User: The target is a plant protein, a cell wall / vacuolar inhibitor of fructosidase 2-like from Magnolia sinica, and the sequence may be one domain of it.
Target sequence: MRILPISLLVVLLYISQSSASLPIEKDANLIRETCNHTSYHHLCVYSLQSDPRSYTANVSGLAMISIELARANATDTLLYISMLLKKSAGELMNRSLDTCYNEYELAIDRFNEGIEEYHSKEYSDIGQLVVDAAGMAETCEEEFKFYNLKSPLTQRNRLLRQLSNIAADIVWILR
The binder is an 81-residue minibinder.
Starting binder sequence: MNPEEAIVMLAMIEIAMKIIKKQLKEMIKAEEKAEKKKDGKDEDAKQERKKMKKQAFEMLRKLAPMRRQIIKMVREEEKKQ

In silico complex, binder last:
């Protein structure tokens, strides 16, 4: 018997219509597809999914969101460094932390410039700008290594470098 | 390069990087003041500041790897002694 009851047909039409009204899974797939082009797949997906704008963004929008996430992370670390500097931890530690504070100020400027160039649709330099910010996190970490100090910033420096490289990889898709 | 030459080169690179970073901080502060006074709408001055900043970051991009390489050389030589 292949006769569908009218009630089942109504339910199936409701499901079909409600599925059309659901948020489009295509944008979640775009996040994963975009992140497959990066060196840090899982961090890329995790970080972009933490921002609701990512679910309605195209690749260009994901690039912008990734730069903003890196800048927010750099800004949080800058505040953390200023807190550590208030506690006074010895001459070499404080000197290394002051160097890191300056490196993070420069990193934030690089992200700010990248965001400005994104809005001006000048994409050619953005990749290098965010890679320069990754280098500043590396320079900060190297200061502790140079003085044989235990870095209080190792995980934060690693995260900024990774987020910056994610942003660069996504920006380079647009070229 | 002998160890004394590597130490001198490292010191010179660090001095250059410090000067460049100080100039960059001054440029960033001047940029912020210009935006607050709305002088940042002068496109010629804005473009000149961007060019100067770009050149300074390009110098840092070259100097930082040199510094890392020299530090690595000095550390490896210290392990031999």
């Amino acid at each position: 018997m292949r006769i569908l009851p009218i009630s089942l047909l109504v339910v199936l039409l409701y499901i079909s219509q409600s599925s059309a009204s659901l948020p489009i899974e295509k944008d979640a797939n775009l996040i994963r597809e975009t992140c497959n082009h990066t060196s840090y797949h899982h961090l890329c997906v995790y970080s972009l999914q933490s921002d609701p704008r990512s679910y309605t963004a195209n690749v260009s929008g994901l690039a912008m969101i990734s730069i903003e996430l890196a800048r927010a992370n750099a800004t949080d670390t800058l505040l953390y460094i200023s807190m550590l500097l208030k506690k006074s931890a010895g001459e070499l530690m404080n000197r290394s932390l002051d160097t890191c504070y300056n490196e993070y100020e420069l990193a934030i400027d690089r992200f700010n410039e990248g965001i400005e160039e994104y809005h001006s649709k000048e994409y050619s330099d953005i990749g290098q700008l965010v890679v320069d910010a990754a280098g500043m996190a590396e320079t900060c970490e190297e200061e502790f290594k140079f003085y044989n100090l235990k870095s209080p910033l190792t995980q934060r420096n690693r995260l900024l470098r990774q987020l910056s490289n994610i942003a660069a990889d996504i920006v380079w898709i647009l070229r | 390069m002998n160890p004394e030459e590597a130490i001198v080169m490292l010191a010179m690179i660090e001095i250059a990087m410090k000067i460049i970073k100080k100039q960059l901080k001054e440029m960033i502060k001047a940029e912020e003041k210009a935006e607050k006074k709305k002088d940042g709408k002068d496109e010629d001055a804005k473009q000149e500041r961007k060019k100067m900043k770009k050149q300074a970051f390009e110098m840092l991009r070259k100097l930082a790897p040199m510094r890392r390489q020299i530090i690595k050389m000095v550390r490896e030589e210290e392990k031999k002694q």
What does the site look like?

Advisor: It is a mostly helical surface, rich in acid. Glu103, Glu105, Asp109, Glu113, Glu116, Asp125, Asp132, Glu138, Glu142 and Glu143 of the target all lie there. Between them sit a few greasy residues: Leu106, Met136 and, toward one end, Phe146. Arg110 and Lys145 add some positive charge.

The binder lays two helices across this surface. On the first, Leu10 packs against Phe146, Leu24 against Leu106 and Ile28 against Asp109, while Lys21 and Lys25 pair with Glu103 and Glu105. On the second, Phe57 covers Leu106, Arg110 and Met136, Ile71 meets Phe146, and a series of lysines and arginines faces the target's acids. Both the structures and the effects on binding discussed here are computed, not measured.

User: Start with the second helix. What does the mutation R67Q do to the starting design?

Advisor: It scores below the baseline. Arg67 of the binder forms a salt bridge with the target's Glu143, and Gln67 makes no steady contact with the target. Glutamine is polar but uncharged, so the likely cost is the lost charge pairing. The starting design remains the baseline.

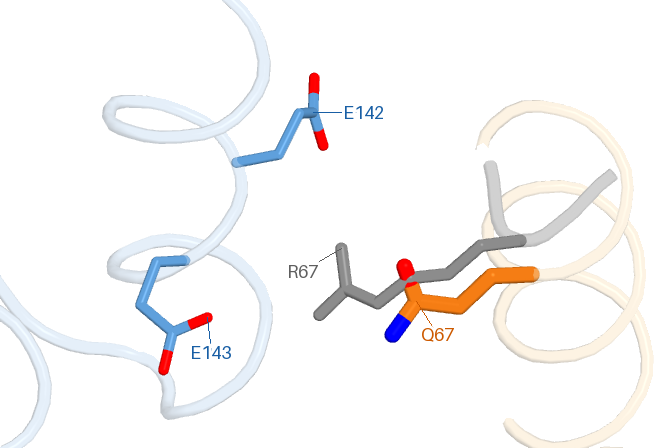
R67Q, with the old side chain in gray, the new one in orange and the target's Glu142 and Glu143 in blue. Dashes in these pictures mark polar contacts in a single prediction; the text counts only contacts that most of the models share.

User: Next door is Arg68. What about R68Y?

Advisor: Predicted affinity is much lower. Arg68 bridges two target acids, Glu138 and Glu142, and also packs against Glu142. Tyr68 keeps only the packing. An aromatic ring can rest on a glutamate but cannot neutralize it, which probably explains the loss. The baseline is unchanged.

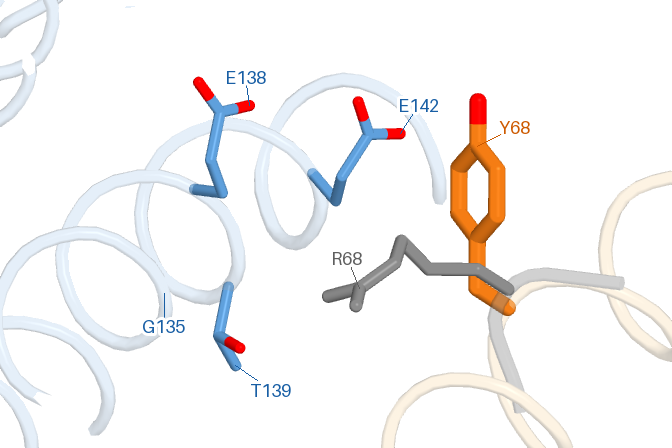
R68Y, shown beside the target's Gly135, Glu138, Thr139 and Glu142.

User: On the first helix, Leu24 sits on the target's Leu106. How does L24M compare?

Advisor: L24M is computed to be strongly unfavorable. Leu24 packs firmly on Leu106, whereas Met24 only grazes Leu106, Asp109 and Arg110. Elsewhere, Phe57 picks up packing on Asp132, without rescuing the design. Methionine is also hydrophobic, so greasiness alone does not seem to be enough; its longer, more flexible chain may settle less well here. Leu24 stays in the baseline.

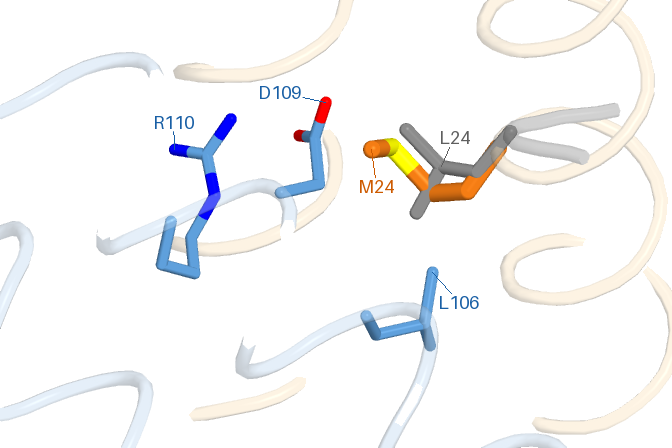
L24M, with Leu106, Asp109 and Arg110 of the target.

User: Lys50 is on the second helix, near the target's Glu113. What happens with K50S?

Advisor: This design scores below the baseline. That is a larger effect than the contacts suggest, since Lys50 makes only marginal contact with Glu113 to begin with, and Ser50 makes no steady contact at all. One plausible reason is that a positive charge helps near so many acids even without a close pairing. Lys50 is kept.

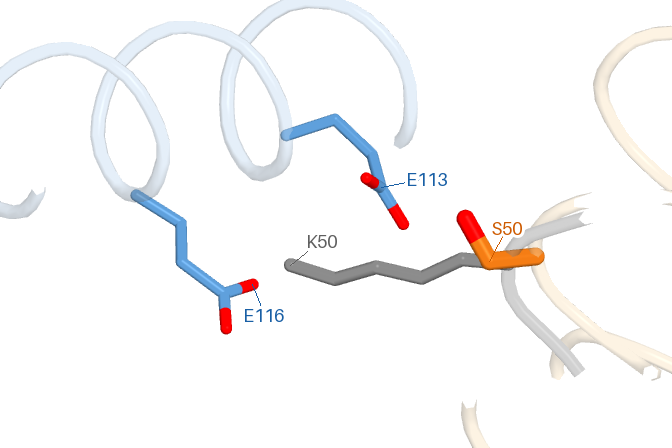
K50S, near the target's Glu113 and Glu116.

User: Phe57 covers Leu106, Arg110 and Met136. What does F57Y change?

Advisor: Predicted affinity is higher, so this design becomes the new baseline. Tyr57 packs on the same three target residues and adds a hydrogen bond to Asp109. The binder's Lys53 loses its salt bridge with Glu113 in this model, yet the design still comes out ahead. The likely benefit is that tyrosine keeps the aromatic ring while its hydroxyl gives the neighboring acid a polar partner.

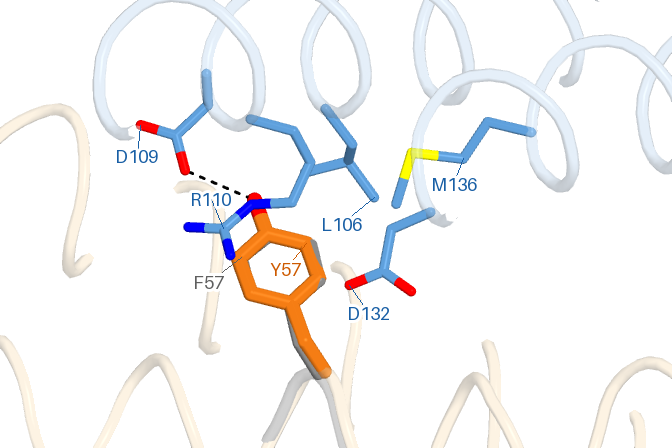
F57Y, with the target's Leu106, Asp109, Arg110, Asp132 and Met136.

User: With Tyr57 in place, what about R61Y, one turn further along?

Advisor: It scores far below the baseline. Arg61 packs on the target's Gln128 and forms a salt bridge with Asp132. With Tyr61 the model no longer settles on a reliable placement, so the new contacts cannot be read. Losing the positive charge opposite Asp132 is the probable problem. Arg61 stays.

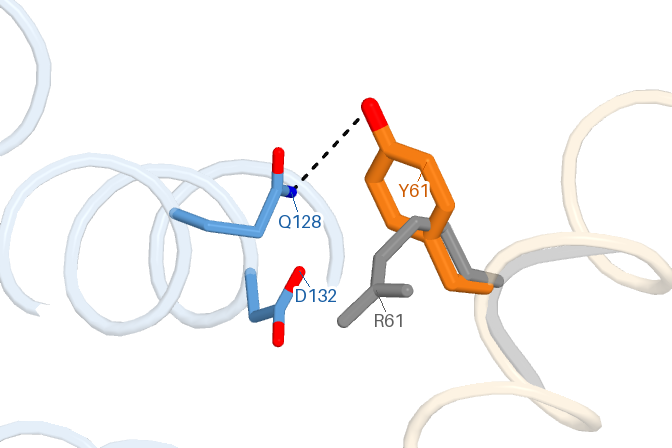
R61Y, with Gln128 and Asp132 of the target.

User: Arg75 lies near the end of the second helix. Does R75K matter?

Advisor: Hardly: it scores level with the baseline. Arg75 makes only light contact with Lys145, Phe146 and Asn148 in the current model. Lys75 appears better engaged, packing on Phe146 and hydrogen-bonding to that residue's backbone and to Asn148, but the prediction does not reward it. Both side chains are positively charged, which may be why they are interchangeable. The baseline keeps arginine.

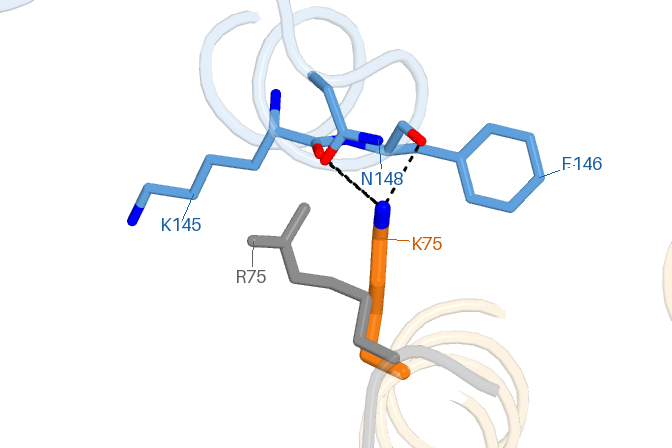
R75K, with the target's Lys145, Phe146 and Asn148.

User: Back to position 57. What if the tyrosine becomes an acid, Y57D?

Advisor: That is computed to be strongly unfavorable. Tyr57 packs on Leu106, Arg110 and Met136 and hydrogen-bonds to Asp109. For Asp57 there is no dependable pose, so its contacts remain unknown. Aspartate has no ring to cover the greasy residues and brings negative charge close to Asp109, a likely double penalty. Tyr57 is retained.

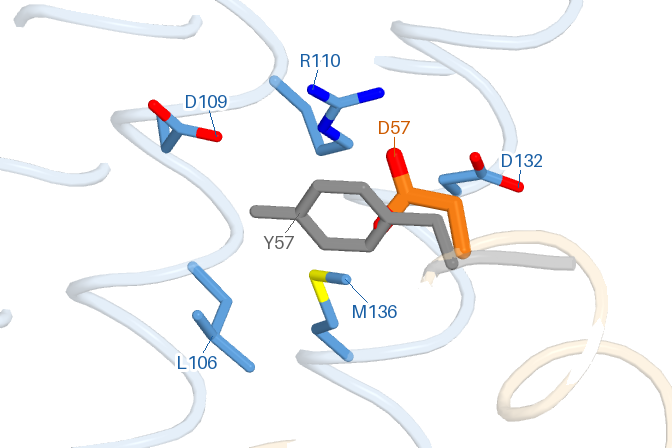
Y57D, laid onto the earlier design's pose, with the target's Leu106, Asp109, Arg110, Asp132 and Met136.

User: And R61T, a smaller polar residue at position 61?

Advisor: Predicted affinity is much lower again. Thr61 just brushes Asp132, in place of arginine's salt bridge there and its packing on Gln128. Around it, Arg75 gains packing on Phe146 while Arg68 loses packing on Glu138. Threonine is short and neutral, so it probably cannot replace either the reach or the charge of arginine. Arg61 remains in the baseline.

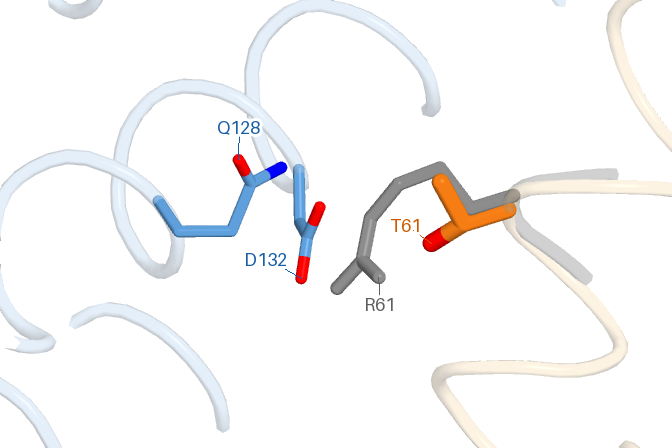
R61T, with Gln128 and Asp132 of the target.

User: Glutamate is longer than aspartate. How does Y57E do?

Advisor: It falls far below the baseline. The tyrosine's packing and its hydrogen bond to Asp109 are what is at stake, and the model gives no trustworthy position for Glu57. The extra length does not help; as with aspartate, the missing ring and the added negative charge are the likely causes. Tyr57 stays.

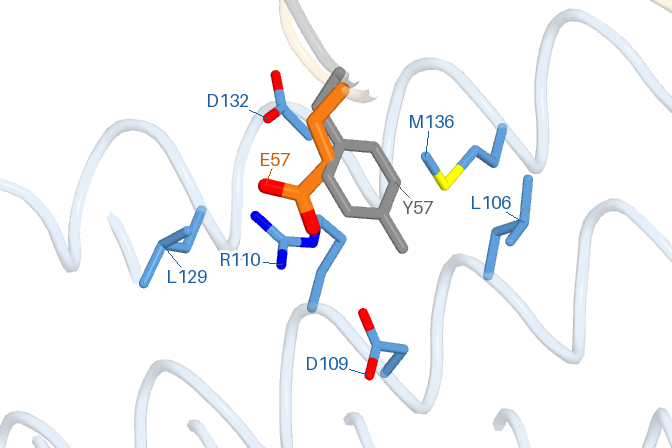
Y57E, laid onto the earlier design's pose, with the target's Leu106, Asp109, Arg110, Leu129, Asp132 and Met136.

User: Position 61 could also be made hydrophobic. What about R61L?

Advisor: R61L scores far below the baseline too. Leucine has bulk but no charge to offer Asp132, and the predicted complex is too uncertain to show where Leu61 goes. Tyrosine, threonine and leucine differ in size and polarity, but all lack arginine's positive charge, which is the simplest shared explanation. The baseline keeps Arg61.

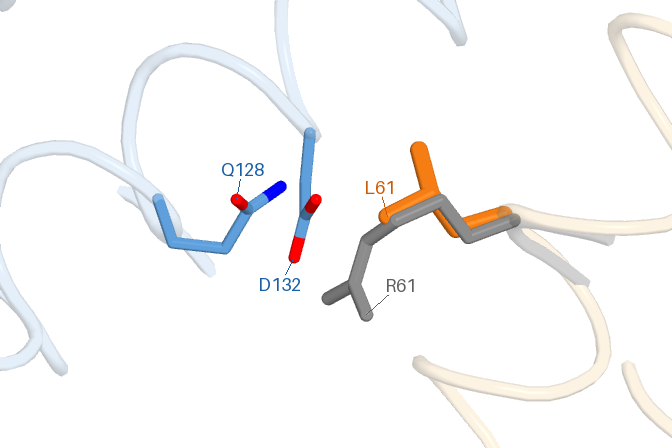
R61L, near the target's Gln128 and Asp132.

User: Ile71 packs on Phe146. What does I71F do there?

Advisor: It is computed to be favorable, and the design carrying both Tyr57 and Phe71 becomes the baseline. Ile71 touches Phe146 alone; Phe71 packs on both Phe146 and Lys145. The salt bridge between the binder's Lys53 and the target's Glu113 also returns. The broader aromatic side chain probably covers more of this end of the site, though the Lys53 change may contribute.

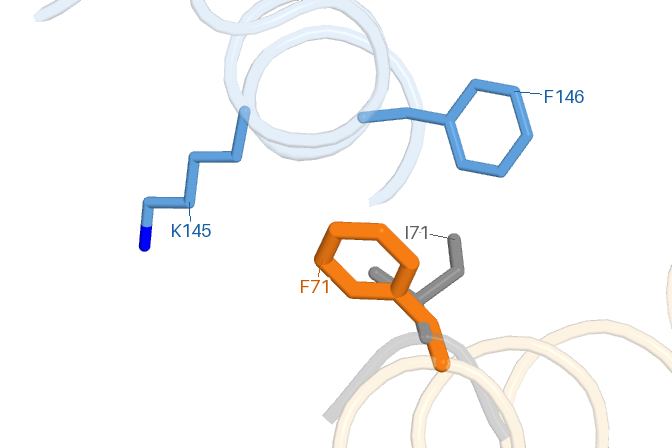
I71F, with the target's Lys145 and Phe146.

User: Now that Phe71 is there, does R75K behave differently?

Advisor: No, the two score about the same. This time Arg75 starts with clearer contacts, hydrogen bonds to Asn148 and to the backbone of Lys145, and Lys75 holds no steady contact. Lys50 gains a salt bridge with Glu113 as Lys53 loses its own. Against either baseline the swap is neutral, so the exact contacts at position 75 seem to count for little as long as the charge is kept. Arginine stays.

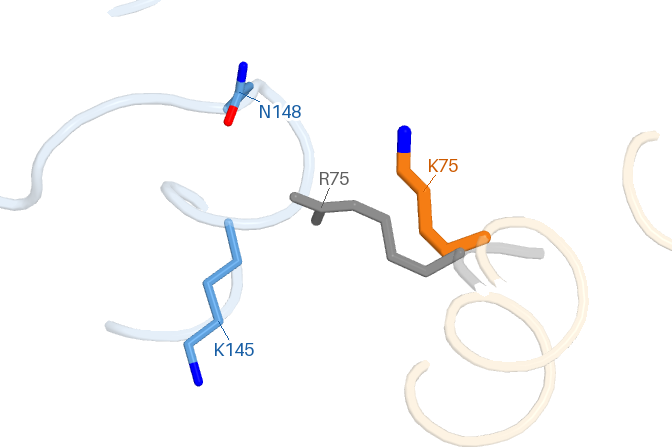
R75K in the Phe71 background, with the target's Lys145 and Asn148.

User: Ile20 on the first helix doesn't touch the target. What about I20T?

Advisor: It is predicted to be neutral. Neither Ile20 nor Thr20 contacts the target steadily, which fits the lack of effect. The one shift nearby is that the binder's Glu31 comes close to Glu113, a pairing of like charges, with no visible cost. Ile20 is kept.

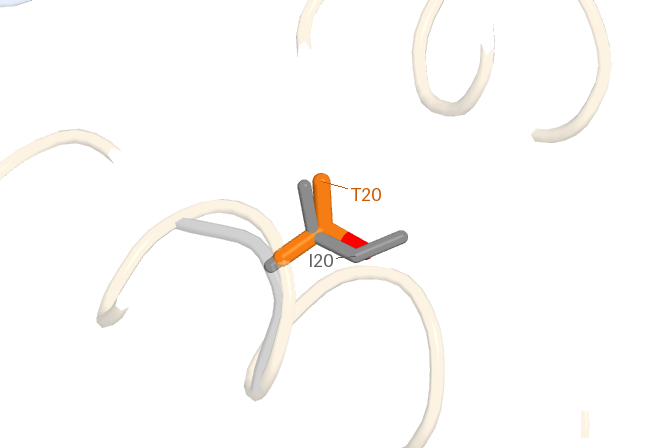
I20T, at a position with no target residue close enough to draw.

User: Methionine was one replacement for Leu24. How about an aromatic one, L24F?

Advisor: Predicted affinity is far lower. Leu24 packs on Leu106, but the model cannot place Phe24 with any confidence. Phenylalanine is bulkier than leucine and may simply not fit. Together with the methionine result, this suggests that the spot is selective about shape as well as hydrophobicity. Leu24 remains.

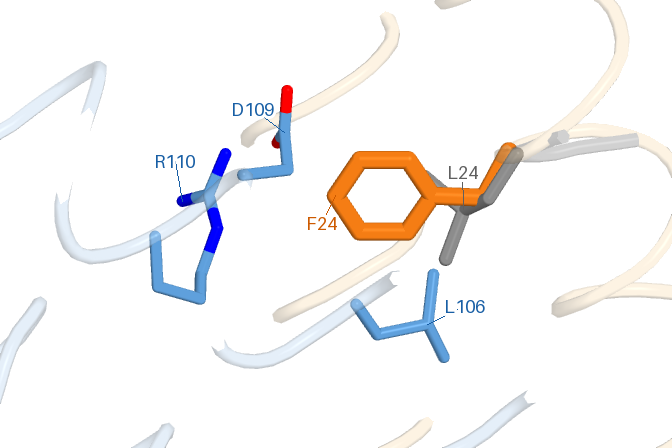
L24F, with Leu106, Asp109 and Arg110 of the target.

User: And L10I, at the Phe146 end of the first helix?

Advisor: It matches the baseline. Ile10 packs on Phe146 just as Leu10 does. The two side chains are equally greasy and the same size, so an even result is unsurprising. Leu10 is kept.

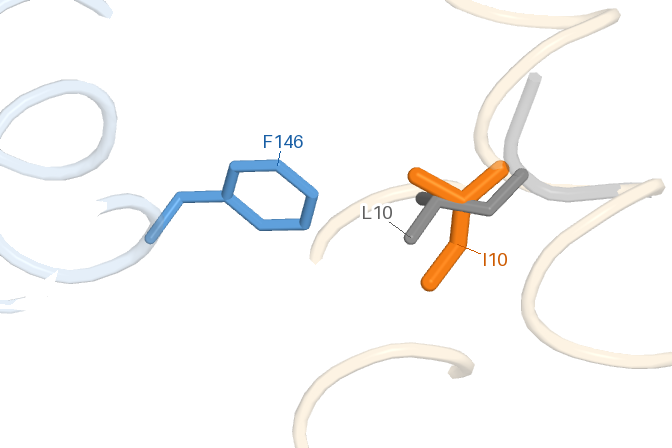
L10I, with the target's Phe146.

User: Which design does that leave on top, and what is its sequence?

Advisor: The starting design with F57Y/I71F, which is predicted to be far better than the start.
Final binder sequence: MNPEEAIVMLAMIEIAMKIIKKQLKEMIKAEEKAEKKKDGKDEDAKQERKKMKKQAYEMLRKLAPMRRQIFKMVREEEKKQ
In its modelled complex, Tyr57 hydrogen-bonds to Asp109 and packs on Arg110 and Met136, while Phe71 covers Lys145 and Phe146. Lys50, peripheral at first, now pairs with Glu117.

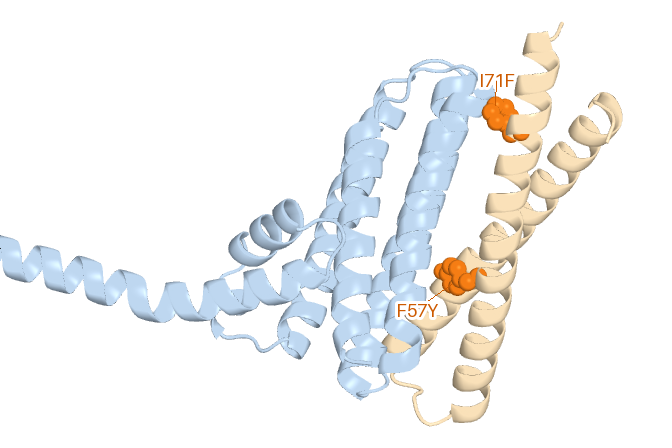
The whole final complex, target in pale blue and binder in pale orange, with the side chains at positions 57 and 71 as orange spheres.

User: So what does this target want from a binder?

Advisor: The predictions favor positive charge facing the acids, with a few well-chosen hydrophobic contacts between.

Arg61, opposite Asp132, is the clearest charged position: every neutral replacement tried is heavily penalized. Arg68, between Glu138 and Glu142, looks similarly important, though only tyrosine was tested. Arg67 and Lys50 matter less, but losing either charge still costs something. Position 75 accepts arginine or lysine equally; no uncharged residue was tried.

Position 57 wants an aromatic ring, preferably tyrosine, which can also hydrogen-bond to Asp109. Acids there are strongly disfavored. Position 71 gains from phenylalanine over isoleucine against Phe146 and Lys145. Position 24 favors leucine on Leu106, with both methionine and phenylalanine much worse, while position 10 takes leucine or isoleucine.

The things to avoid are negative charge at position 57, neutral side chains where an arginine meets an acid, and the assumption that any greasy residue will do. Whether any of these designs really binds remains unknown.